ThiS is a small sulfur-carrier protein of thiamine biosynthesis, and the target here came from the Bacillus cereus group. The site considered spanned several of its strands, the neighbouring loops and its C-terminal tail.

Target sequence: MKLFLTDHLLVRLGNEVKLEDNGTFFVDVNTYKDLKNELKKYPLYTELYQEDGKLKNKYFLVLNNEVIEEEHIEKIQFNSDMELTVLLQFAGG

Starting sequence of the 63-residue minibinder: SPLSPEEMRRQMGLIAPDIKRLARRDKALAIKVLNEMKKEMPPDDPEIQAFLQEVIDYIKAQN

Folding the sequences together gives this model.
Amino acid sequence: MKLFLTDHLLVRLGNEVKLEDNGTFFVDVNTYKDLKNELKKYPLYTELYQEDGKLKNKYFLVLNNEVIEEEHIEKIQFNSDMELTVLLQFAGG
Amino acid sequence: SPLSPEEMRRQMGLIAPDIKRLARRDKALAIKVLNEMKKEMPPDDPEIQAFLQEVIDYIKAQN
């Protein structure tokens, strides 16, 4: 599957990560659980997730052109064509 | 509390590059995302609602 990240999140992947031409990061995982485990290699994980492993409410998920809640994406089997976009929510205060 | 105009511009500056990248790939998806953001904003703050709608209208006007 592929990650499409905000610019401030891209810096949390570190210098060794190669991006595709469209700015996506390829991750060879089949589930959201495995994606989260893979991201633990990077500072990105602690930026995105609370200590209990839940996504911080300031982030917003889009899978295959659909806005999706974390509870739903946990049930999806990924393939290599799927793209997950992580966006910062427009927030007050 | 409603965002000040200054804070609203700052918040948009943080998300604008990502929205622009998304709009270049999929205009309809970018509009859908912005509409979801509007649902999360106070409906009684017309400045925030109008600002996000202006961004949506800008994207719709692009060819």

On the target, the strands presented the hydrophobic residues F4, F60, V62, L87 and L88, the tail ran from Q89 through F90 to G93, and D7, E66 and E83 supplied negative charge. All structures and binding effects described here were predicted by computation, and none was measured in a laboratory.

The first step made three changes to the binder: R21M and R25K in helix 1 and E36Y in helix 2. The starting design could not be placed reliably on the target, so the old residues had no assignable contacts. The predicted effect on binding was a large improvement, and all three changes were carried forward. M21 lay against target T6 and D7, K25 touched target F4 and formed a salt bridge with E83, and Y36 rested on target V67. Added nonpolar surface may have helped seat the binder, although the step did not separate the contributions.

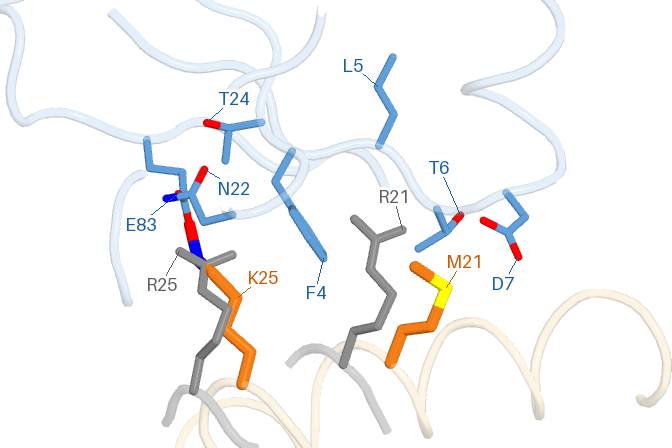
R21M and R25K near target F4, T6, D7 and E83, with old side chains in gray, new ones in orange and target residues in blue. The close-ups each come from a single predicted structure, whose polar contacts are dashed; the text follows the consensus of the predictions, so the two can differ.

Q11F replaced a helix 1 glutamine that touched target F90 and hydrogen-bonded to the backbone of target A91. Predicted affinity decreased sharply relative to the best design so far. No dependable binding mode emerged, possibly because a phenylalanine side chain cannot supply that hydrogen bond.

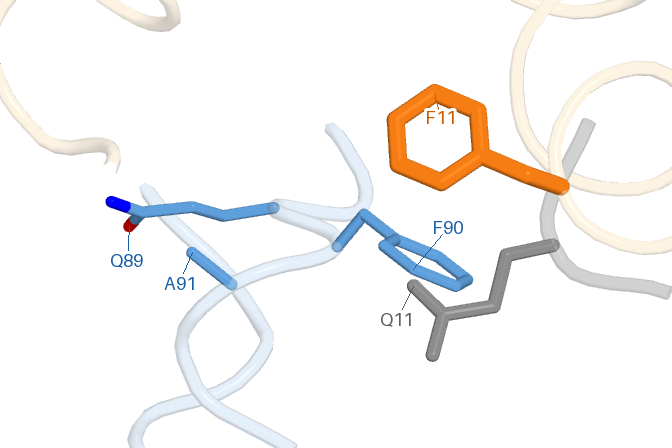
Q11F beside target Q89, F90 and A91.

The next step combined M21W, Y36V and M37Y. On the target, M21 had contacted T6 and D7, Y36 had contacted V67, and M37 in helix 2 had lain against F60 and Q89, with a backbone hydrogen bond to the latter. The changes were predicted to make the binder bind much worse, and it could no longer be positioned with confidence. Larger rings at 21 and 37 may have crowded the interface while valine fell short of its partner, but no single change could be blamed.

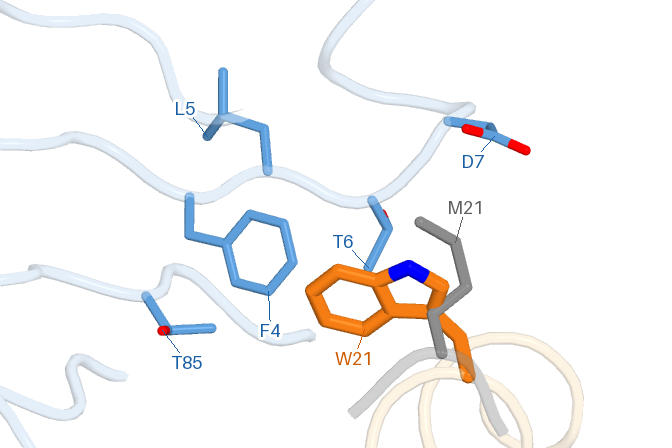
M21W near target F4, T6 and D7.

Q11V put a short, branched side chain in place of the glutamine that engaged target F90 and A91. Judged against the best design so far, the computed effect was a large reduction in binding. The placement of the binder was again uncertain. Valine probably lacked both the reach and the polar group needed to hold the tail.

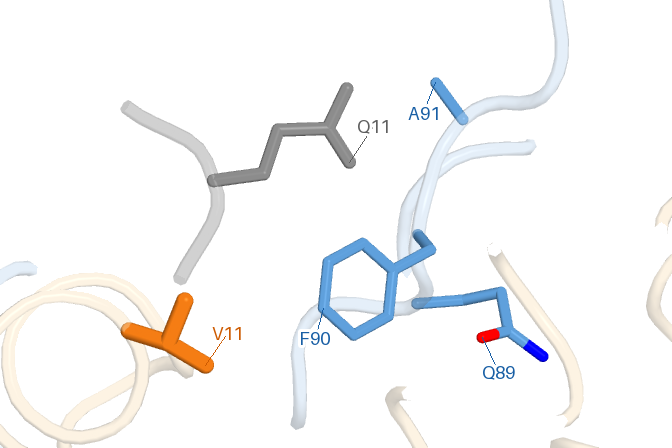
Q11V laid onto the earlier design's pose, with target Q89, F90 and A91.

D18Q altered a helix 1 aspartate that touched target T6 and hydrogen-bonded to both T6 and H8. Predicted affinity increased, and the change was kept. Q18 lay against target L87 and L88 and hydrogen-bonded to the L88 backbone. Binder L22 also reached target L87, while some other contacts lapsed, including that of binder S1 with target G93. The longer, neutral amide probably suited the exposed strand backbone, and removing a negative charge near target D7 may also have helped.

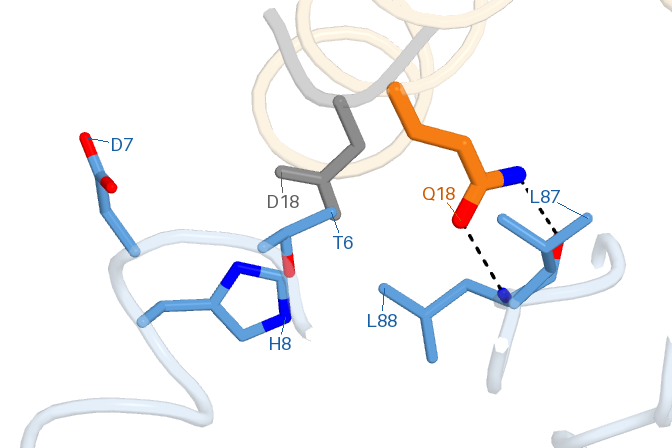
D18Q among target T6, H8, L87 and L88.

P42Y changed a binder loop proline that had no persistent contact with the target. It was predicted to make the design bind much better and was carried forward. Y42 rested against target F90 and hydrogen-bonded to its backbone. Binder M8, I15 and I19 gained contacts with target F90, Q89 and L87, respectively, although some other helix 1 contacts were lost. Tyrosine apparently gave the loop a hold on the tail by combining an aromatic surface with hydrogen bonding.

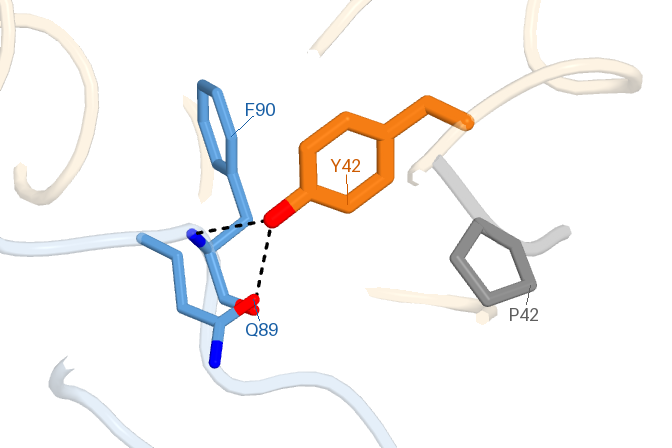
P42Y near target Q89 and F90, with the old binder laid onto the new pose.

M21R restored the starting arginine where methionine touched target T6 and D7. The predicted effect on binding was about neutral, and M21 was retained. R21 contacted target F4 and T6 and formed a salt bridge with D7, while binder L29 lost target V62. The charge pair may only have repaid the cost of taking water away from the charged groups. At least in this background, methionine offered no clear advantage.

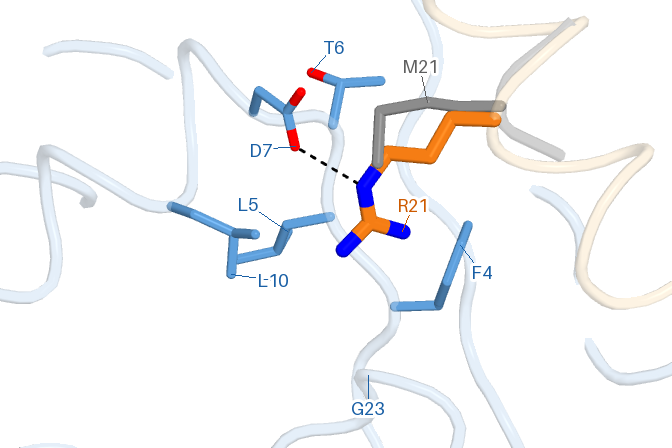
M21R near target F4, T6 and D7.

I15R introduced a charge at a helix 1 isoleucine that sat against target L88, Q89 and F90. Modelled affinity fell far below that of the best design so far. R15 still touched L88 and F90 and hydrogen-bonded to the Q89 backbone, but binder I19, L22 and V33 lost contacts with target L87, F4 and V62, respectively. Despite gains elsewhere, fitting a long, charged residue into this largely nonpolar spot seemed to disturb packing on the strands.

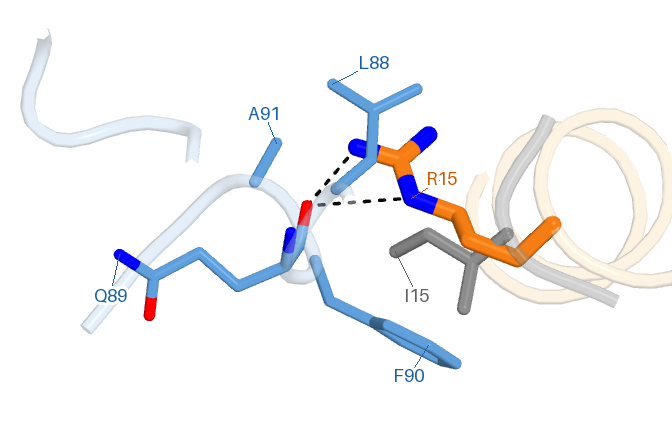
I15R beside target L88, Q89, F90 and A91.

Y42A removed the loop ring that contacted target F90, at a position that also hydrogen-bonded to the F90 backbone. The change was expected to make the binder bind much worse. A42 made no lasting target contact, and binder I15 and I19 lost the contacts that had arrived with tyrosine. Together with the proline comparison, this suggested that the tyrosine side chain mattered, and that merely removing proline was insufficient.

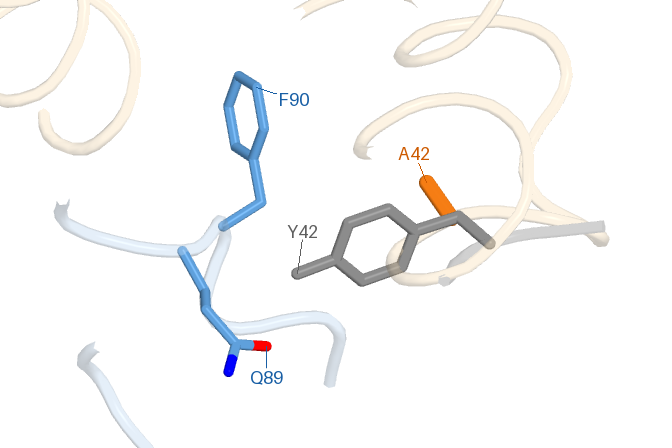
Y42A beside target Q89 and F90.

Y36L exchanged the helix 2 tyrosine resting on target V67 for leucine. The computed effect was a reduction in binding. L36 still touched V67, so the contacts did not explain the difference. The broader aromatic ring may have covered the valine more fully.

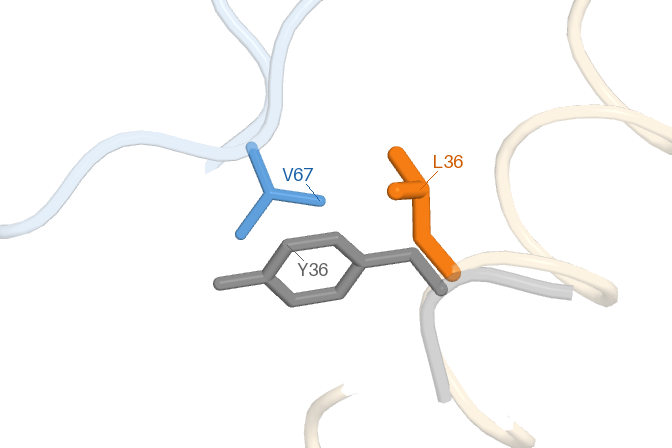
Y36L beside target V67.

Q11F was then paired with K39R. Q11 contacted target F90 and the A91 backbone, whereas K39 in helix 2 had no regular target partner. Predicted affinity decreased greatly. Neither new residue held a stable target contact, binder L3 lost target G92, and binder M8 and M12 lost target F90. Losses concentrated along the tail pointed toward position 11, although this pair alone could not establish the cause.

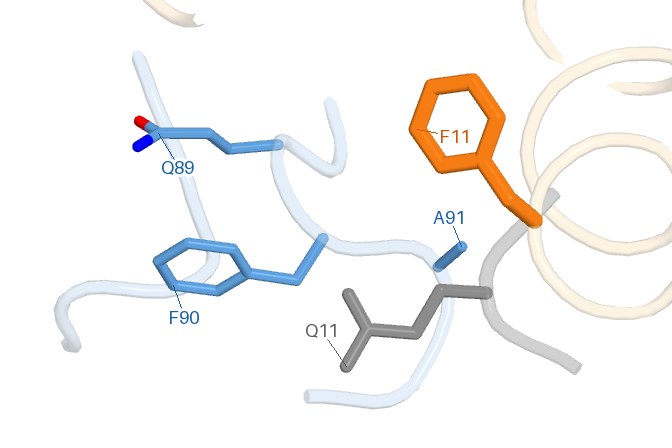
Q11F near target Q89, F90 and A91.

Q11I placed a branched hydrocarbon at the same position, where glutamine touched target F90 and bonded to A91. It was predicted to make the design bind far worse. I11 kept the F90 contact without the hydrogen bond, and binder L3, M8 and M12 again lost their tail contacts. The glutamine amide therefore appeared to hold the tail where neighbouring binder residues could reach it.

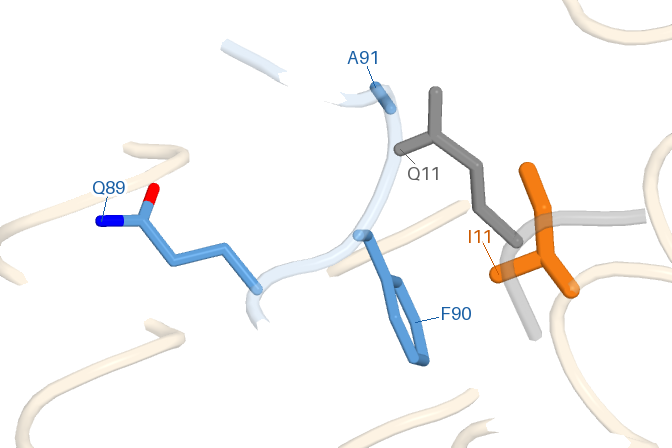
Q11I near target Q89, F90 and A91.

I15L replaced the isoleucine lying against target L88, Q89 and F90 with its isomer. Against the best design so far, the modelled effect was a large reduction in binding. L15 touched the same residues and binder Y42 gained a hydrogen bond to target Q89, yet binder L3, I19 and L22 lost target G92, L87 and F4, respectively. Hydrophobicity alone seemed insufficient here, and the position of the side-chain branch probably affected how helix 1 sat.

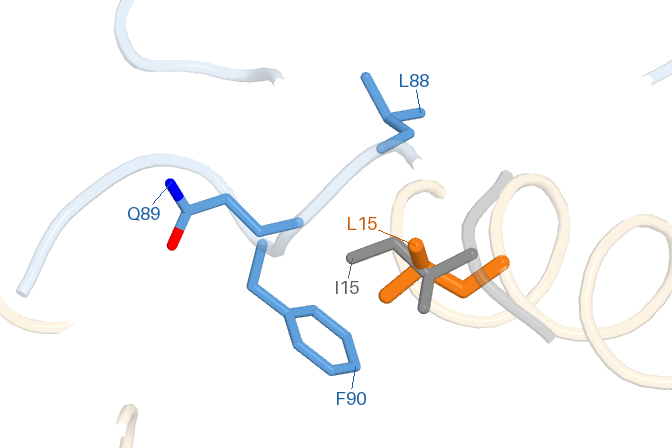
I15L beside target L88, Q89 and F90.

I15K and K32L were tested together. I15 had contacted target L88 through F90, while K32 in helix 2 had formed a salt bridge with target E66 and a hydrogen bond to the N65 backbone. Computed affinity dropped steeply. K15 touched L88 and F90 but not Q89, and L32 lay against N65 with neither polar interaction. Binder M8 and Q11 also lost their packing against target F90. Charge at 15 may have hurt, as suggested by arginine, but its cost could not be separated from that of K32L.

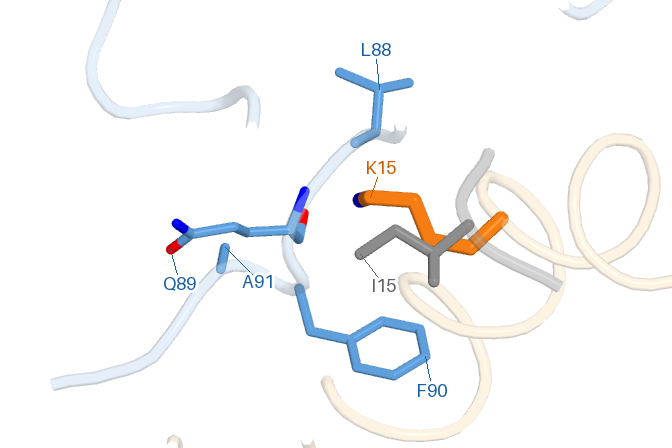
I15K beside target L88, Q89, F90 and A91.

Q11F was next made alone in the design carrying Q18 and Y42, again replacing the partner of target F90 and A91. It was predicted to make the binder bind much worse. F11 touched F90 this time, but the hydrogen bond and the tail contacts of binder L3, M8 and M12 were absent. Q11F was thus sufficient for a large predicted loss without K39R, and an aromatic contact apparently could not substitute for the amide.

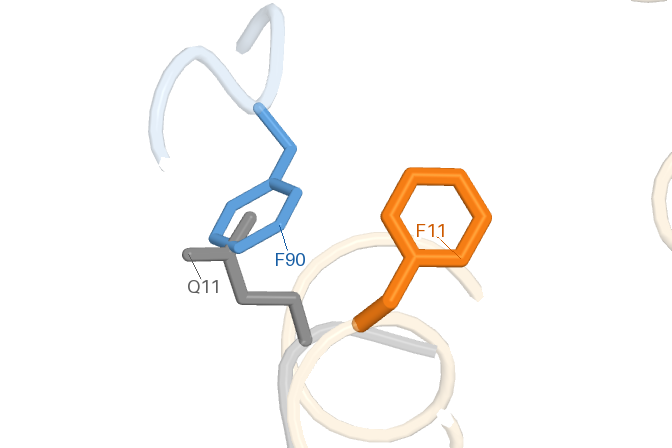
Q11F beside target F90, with the old binder laid onto the new pose.

Another step combined L22T in helix 1 with V33I and M37K in helix 2. L22 had touched target F4, V33 target F60 and V62, and M37 target F60. The predicted effect was a large reduction in binding, and no reliable arrangement of the complex was found. Threonine and lysine probably suited this hydrophobic face poorly, and isoleucine may have crowded it, but the individual effects were unresolved.

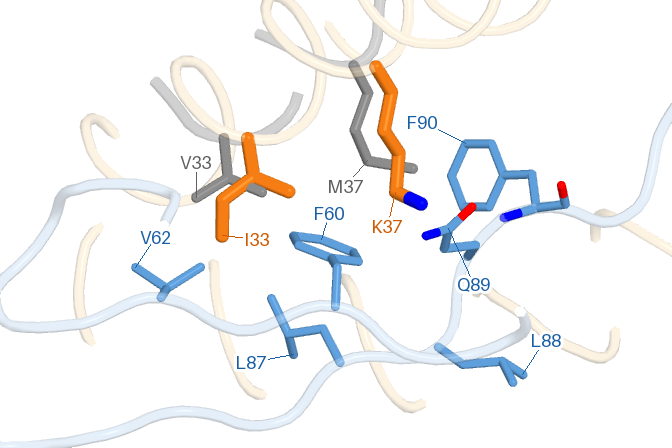
V33I and M37K near target F60, V62, L87 and Q89.

M8L and I19F changed two helix 1 residues that contacted target F90 and L87, respectively. Predicted affinity increased relative to the best design so far, and both changes were kept. L8 and F19 retained the same partners. Binder M21 gained target F4 and binder M37 gained target Q89, while binder L29 lost target V62. Phenylalanine may have filled the space over L87 more completely, or leucine may have offered a less flexible surface to F90, but neither change was tested alone.

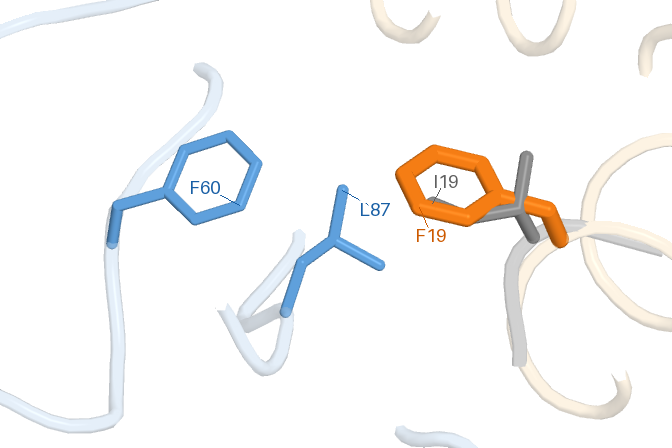
I19F near target F60 and L87.

This variant ranked best overall, with a confidently modelled interface and predicted binding far better than that of the start. It carried M8L, D18Q, I19F, R21M, R25K, E36Y and P42Y.

Final sequence: SPLSPEELRRQMGLIAPQFKMLARKDKALAIKVLNYMKKEMYPDDPEIQAFLQEVIDYIKAQN

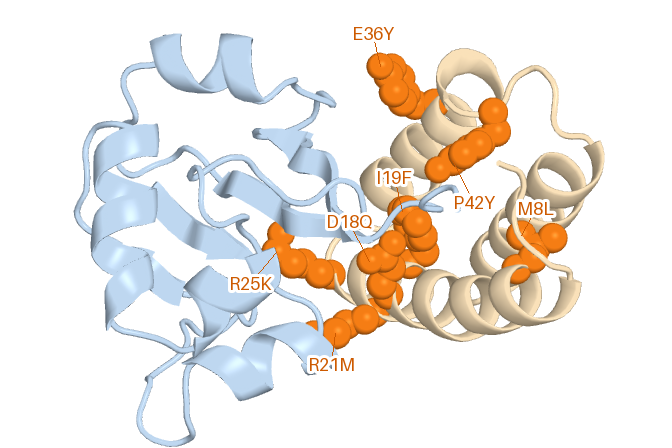
The whole final complex, with the target in pale blue, the binder in pale orange and side chains that differ from the start as orange spheres.

Taken together, the predictions favored a binder that surrounded target F90 with nonpolar side chains and hydrogen-bonded to the nearby backbone. Binder Q18, Y42 and Q11 supplied those bonds to target L88, F90 and A91, respectively, while binder L8, M12, I15, I48 and F51 gathered around F90. The target's strands were covered by hydrophobic residues at binder positions 19, 22, 33, 37 and 41, and tyrosine was preferred to leucine at 36. Binder K25 and K32 paired with target E83 and E66, although their separate value was not established, and position 21 accepted either methionine or arginine. The predictions argued against hydrophobic replacements for Q11, a charged or differently branched residue in place of I15, and loss of the tyrosine at 42. More tentatively, because the evidence came from combined changes, they also disfavored bulky rings at 21 and 37 and polar or charged residues at 22 and 37.